Biochemist: The target is human IgLON family member 5, an Ig-like C2-type domain: PARIVNISSPVTVNEGGNVNLLCLAVGRPEPTVTWRQLRDGFTSEGEILEISDIQRGQAGEYECVTHNGVNSAPDSRRVLVTVNYP

The starting antibody Fv, numbered sequentially along each chain, is: VH: QVQLQESGPGLVKPSQTLSLTCTVSAYSITSRDYWNWIRQHPGKGLEWIGYIYYRGITYYNPSLKSRVTISRDTSKNQFSLKLSSVTAADTAVYYCARLERIRRELSWGQGTTLTVSS VL: DIQMTQSPSSLSASVGDRVTITCRASQNVEFLLAWYQQKPGKVPKPLIYSASNLASGVPSRFSGSGSGTDFTLTISSLQPEDVATYFCHQSLPRPWTFGAGTKLELK

Structural biologist: All structures and binding outcomes here are computed predictions, not measurements.

Biochemist: The first step pairs heavy-chain R32S with light-chain E30L. The arginine hydrogen-bonds to the target's backbone at Glu30 and Pro31, and the light-chain glutamate to target Ser8. What does this do to the interaction?

Structural biologist: It tightens the predicted interaction, so both swaps enter the baseline. Ser32 hydrogen-bonds to target Glu30, and Leu30 rests on target Leu22. Extra hydrophobic contact may help, though either swap could be responsible.

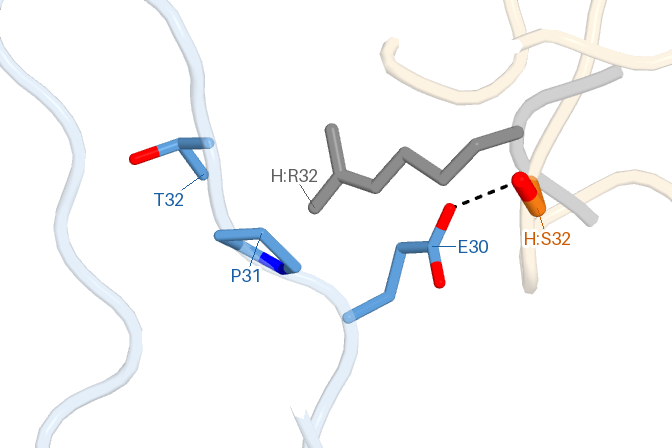
Heavy-chain R32S near target Glu30, Pro31 and Thr32, with the old side chain gray, the new one orange and target residues blue. The close-ups each come from a single predicted structure, whose polar contacts are dashed; the text counts only contacts that most of the models share.

Biochemist: Next are heavy-chain R101W and light-chain P93K. Arg101 forms salt bridges with target Glu30 and Glu47, while Pro93 grazes target Asn20 and Glu50. Does this variant bind more tightly than the baseline?

Structural biologist: No, far less tightly, by prediction. No reliable bound arrangement emerges. Replacing a positive charge between glutamates with a bulky neutral ring is a plausible cause.

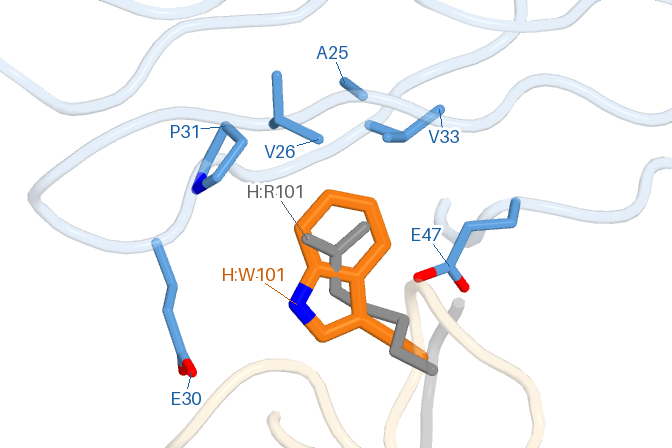
Heavy-chain R101W with target Glu30, Pro31 and Glu47.

Biochemist: Now light-chain P93K comes with heavy-chain Y54N. Tyr54 lies against target Glu30 and hydrogen-bonds to the backbone of target Pro31. How does this stack up?

Structural biologist: Behind the baseline in predicted binding. Asn54 touches target Thr32 instead, and Lys93 reaches target Glu50 and Ser52. Those contacts may not repay the loss of the aromatic ring or of proline's rigidity.

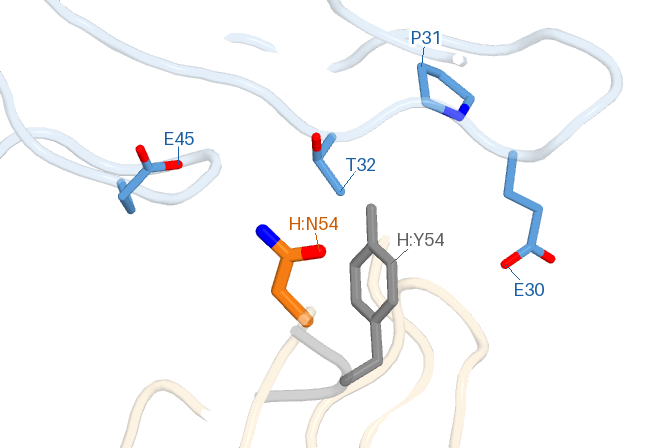
Heavy-chain Y54N with target Glu30, Pro31 and Thr32.

Biochemist: Take heavy-chain I102Y with light-chain L92F. Ile102 contacts target Leu24 and Val26, and Leu92 contacts target Asn20 and Ile48. Would these be expected to raise or lower binding?

Structural biologist: Raise it, most likely, and both are carried forward. Tyr102 covers target Val5 and Leu24, while Phe92 keeps leucine's contacts and adds target Leu21 and Leu22. The larger rings probably cover these hydrophobic strands better, although their contributions can't be separated.

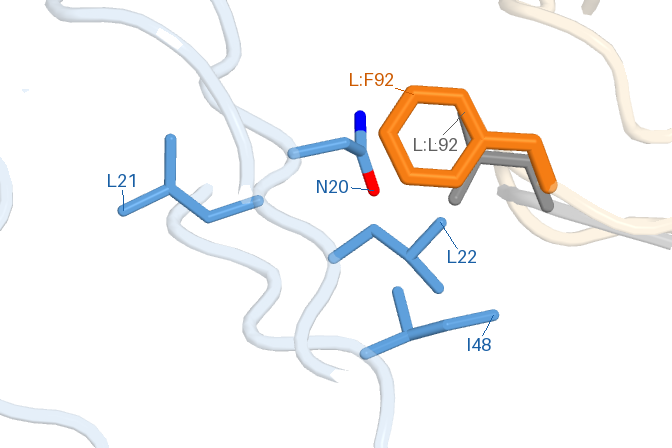
Light-chain L92F with target Asn20, Leu21, Leu22 and Ile48.

Biochemist: Then heavy-chain Y34Q and light-chain R94G. Tyr34 hydrogen-bonds to target Glu47, and Arg94 leans on target Ile48 and forms a salt bridge with Glu50. Is binding tightened or loosened?

Structural biologist: Greatly loosened, by the look of the prediction, with no dependable docking. Glycine cannot form the salt bridge, and glutamine may not reproduce tyrosine's hydrogen bond.

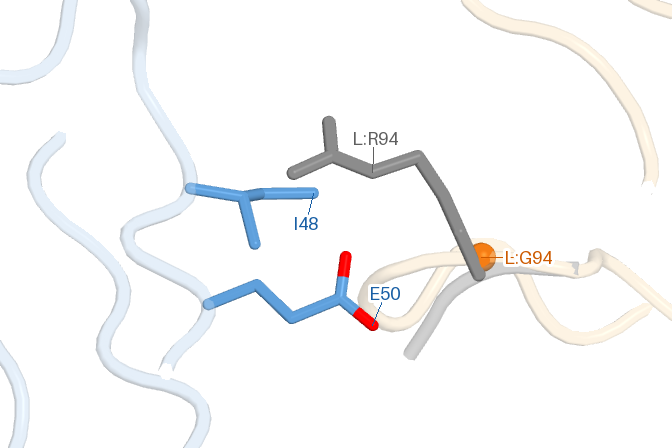
Light-chain R94G, overlaid on the earlier design's pose, with target Ile48 and Glu50.

Biochemist: What do heavy-chain Y34F and light-chain R94V, at those same positions, do to the interaction?

Structural biologist: They loosen it sharply in the model, and again the placement is uncertain. Phenylalanine keeps the ring without the hydroxyl, and valine offers grease without charge. That suggests at least one of the polar links to the target's glutamates matters.

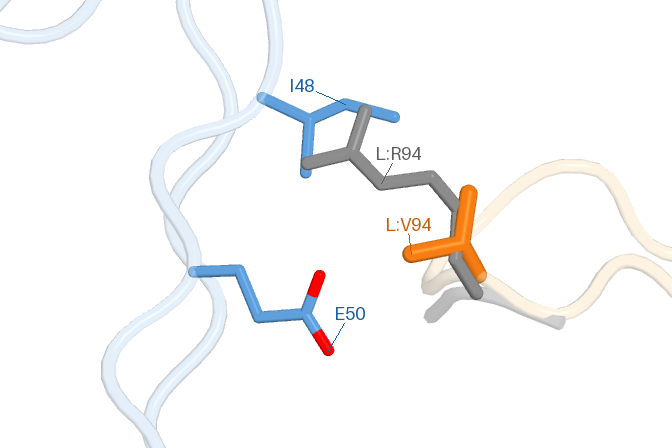
Light-chain R94V, overlaid on the earlier design's pose, with target Ile48 and Glu50.

Biochemist: Consider heavy-chain R104F and light-chain S91E. Both existing residues only brush target Ile48. Does this variant bind more tightly?

Structural biologist: No, about as tightly, as computed, so the baseline stays. Phe104 settles against target Leu24 and Ile48, while Glu91 remains peripheral. The added hydrophobic contact brings no evident net gain.

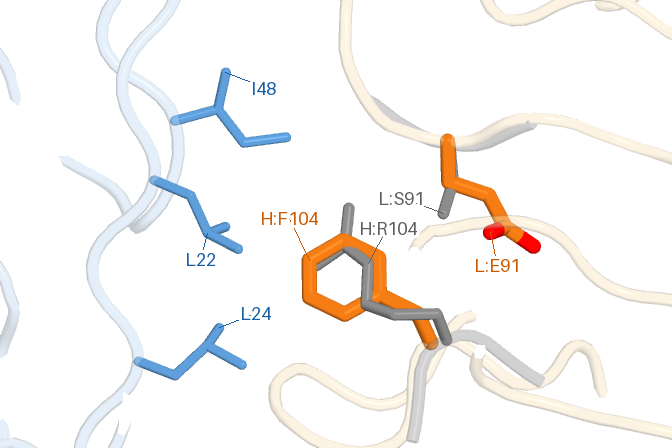
Heavy-chain R104F and light-chain S91E with target Leu22, Leu24 and Ile48.

Biochemist: Now heavy-chain R104F joins heavy-chain R101V. Arg101 has its salt bridges and a hydrogen bond to the backbone of target Pro31. How does that compare with the baseline?

Structural biologist: It falls behind in predicted binding. Val101 still touches target Glu47 but makes no polar bonds, and Phe104 meets target Leu24. Since R104F seemed tolerated before, losing Arg101 is the likelier cause.

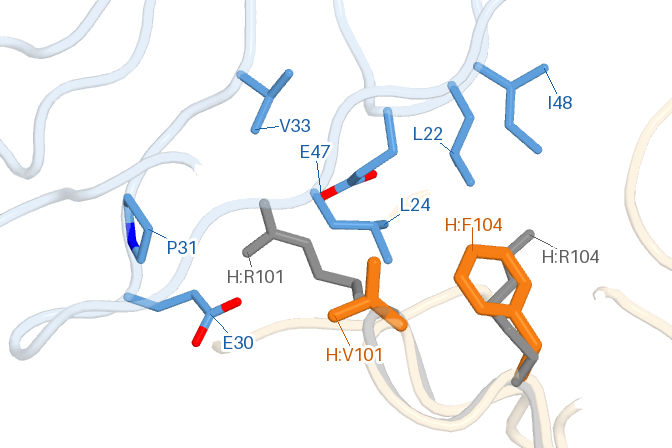
Heavy-chain R101V and R104F with target Leu24, Glu30, Pro31 and Glu47.

Biochemist: What about heavy-chain Y34F, at the Glu47 hydrogen bond, with light-chain F31R? Phe31 sits on target Asn6, Leu22 and Leu24. Should binding rise or fall?

Structural biologist: It is expected to fall a long way. Phe34 hardly reaches target Glu47, and Arg31 finds no stable partner. A charged side chain probably suits those leucines poorly, and the hydrogen bond is gone too.

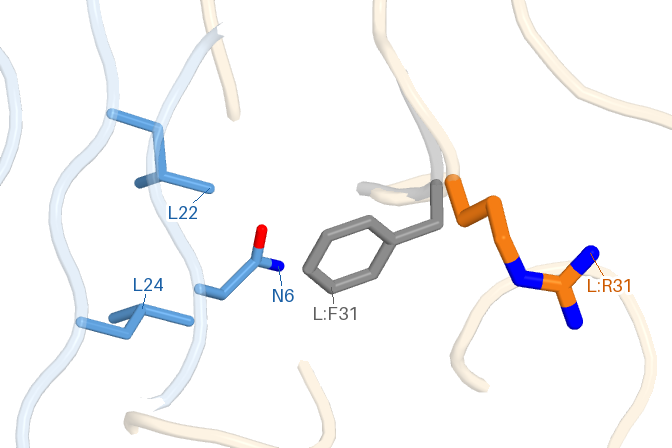
Light-chain F31R with target Asn6, Leu22 and Leu24.

Biochemist: Next come heavy-chain Y34K and Y53H. Both tyrosines hydrogen-bond to target Glu47, and Tyr53 also lies along target Gly46. Tightened or loosened?

Structural biologist: Much loosened, the model suggests, and it cannot place the antibody with confidence. Lysine might seem a natural partner for glutamate, but the position of the tyrosine hydroxyls may matter more than charge.

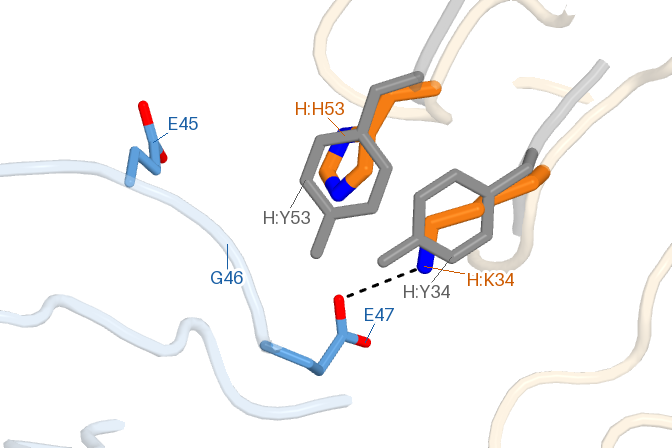
Heavy-chain Y53H and Y34K with target Glu45, Gly46 and Glu47.

Biochemist: Suppose we take heavy-chain Y53E and light-chain R94K, at the contacts with target Glu47 and Glu50 respectively. What happens to the interaction?

Structural biologist: The predicted interaction weakens greatly. Lys94 keeps the salt bridge but loses target Ile48, and Glu53 holds no lasting contact. I suspect an acid is unwelcome beside target Glu45 and Glu47, though the lysine may share the blame.

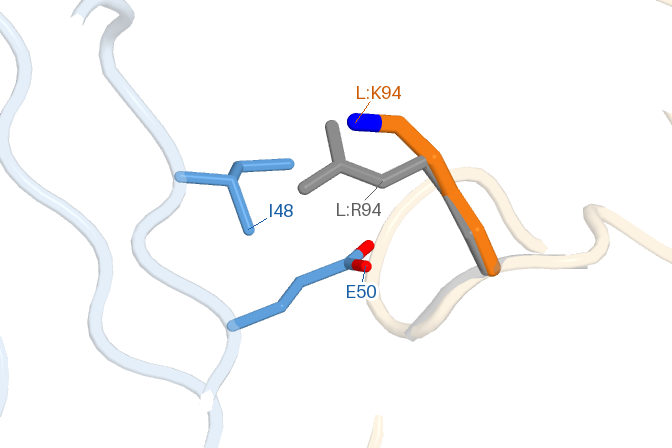
Light-chain R94K with target Ile48 and Glu50.

Biochemist: Now heavy-chain S32K and R101D. Ser32 hydrogen-bonds to target Glu30, and Arg101 bridges target Glu30 and Glu47. Is binding any tighter?

Structural biologist: No, it is predicted to be far weaker. Lys32 contacts target Glu30 and the Pro31 backbone, but Asp101 puts negative charge close to both glutamates. Repulsion replacing attraction is the probable reason.

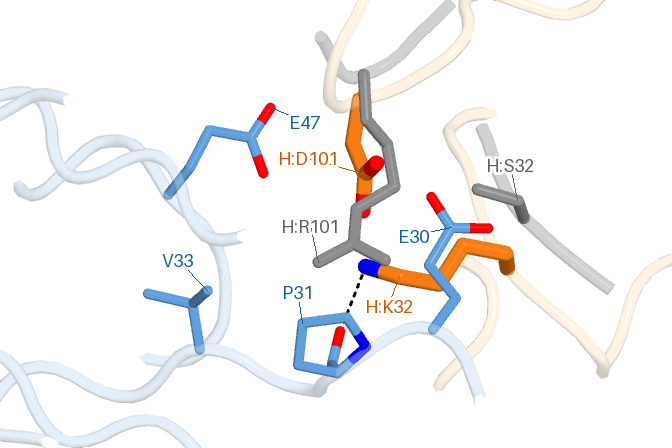
Heavy-chain R101D and S32K with target Glu30, Pro31 and Glu47.

Biochemist: Then heavy-chain I57R and light-chain S91N. Ile57 rests against target Glu45, and Ser91 skims target Ile48. Where does this variant stand?

Structural biologist: Ahead in predicted binding, and it becomes the baseline. Arg57 only grazes Glu45, Asn91 only grazes Ile48, and heavy-chain Tyr53 shifts its packing from target Glu47 toward Glu45. These contacts don't explain the gain, though positive charge near an acidic patch might help.

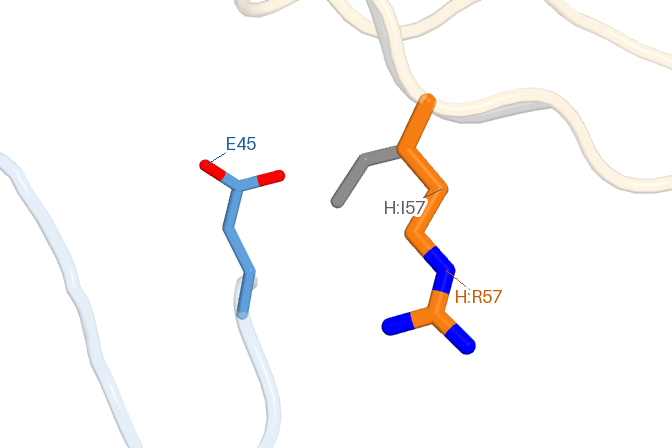
Heavy-chain I57R with target Glu45.

Biochemist: Consider light-chain N91R and F92M. Asn91 is at the edge of target Ile48, while Phe92 spans target Asn20, Leu21, Leu22 and Ile48. Would binding be raised or lowered?

Structural biologist: Lowered substantially, the prediction says. Arg91 stays marginal, Met92 loses both leucines, and heavy-chain Tyr53 loses its hydrogen bond to target Glu47. Reduced hydrophobic coverage may contribute, but the bulky arginine could also disturb the loop.

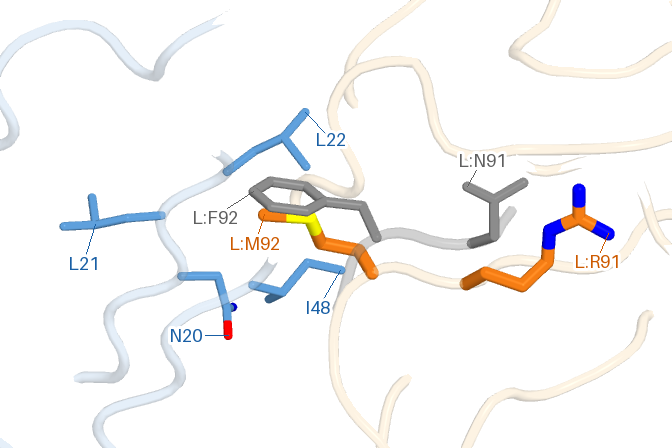
Light-chain F92M and N91R with target Asn20, Leu21, Leu22 and Ile48.

Biochemist: And heavy-chain Y34I with Y53H, replacing the tyrosines that hydrogen-bond to target Glu47? Tighter or looser?

Structural biologist: Looser, as modelled. Ile34 makes no consistent contact, and His53 only skims target Gly46 and Glu47. Losing both hydrogen bonds is the likely cost.

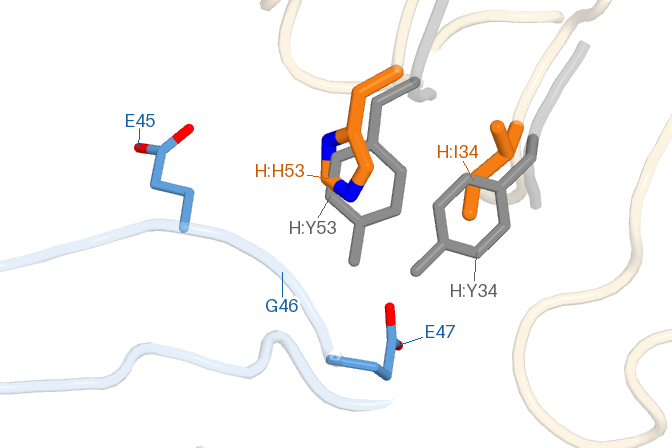
Heavy-chain Y53H and Y34I with target Glu45, Gly46 and Glu47.

Biochemist: Which design is best overall?

Structural biologist: The one carrying heavy-chain R32S, I57R and I102Y with light-chain E30L, S91N and L92F. Its predicted binding is far better than the start's, and its interface is modelled confidently: VH: QVQLQESGPGLVKPSQTLSLTCTVSAYSITSSDYWNWIRQHPGKGLEWIGYIYYRGRTYYNPSLKSRVTISRDTSKNQFSLKLSSVTAADTAVYYCARLERYRRELSWGQGTTLTVSS VL: DIQMTQSPSSLSASVGDRVTITCRASQNVLFLLAWYQQKPGKVPKPLIYSASNLASGVPSRFSGSGSGTDFTLTISSLQPEDVATYFCHQNFPRPWTFGAGTKLELK

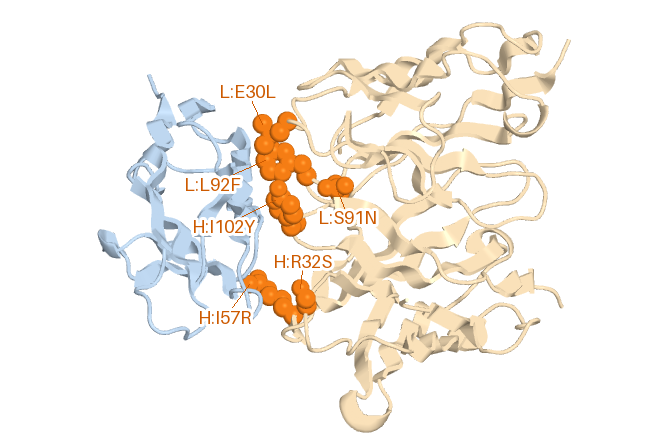
The final complex, with the target pale blue, the binder pale orange and side chains that differ from the start as orange spheres.

Biochemist: What does this target want from a binder?

Structural biologist: On its acidic side, the predictions favor positive charges and hydrogen-bond donors. Heavy-chain Arg101, Tyr34 and Tyr53 converge on target Glu47, heavy-chain Arg55 pairs with target Glu45, and light-chain Arg94 pairs with target Glu50. Heavy-chain Ser32 hydrogen-bonds to target Glu30.

On the hydrophobic strands, they favor large nonpolar or aromatic side chains. Light-chain Leu30, Phe31, Leu32 and Phe92 surround target Leu22, and heavy-chain Tyr102 covers target Val5, Leu24 and Val26.

They disfavor acids facing the glutamates, a charge in place of light-chain Phe31, and replacing heavy-chain Arg101, Tyr34 or Tyr53 or light-chain Arg94. Because the swaps come in pairs, each position's individual importance remains an inference.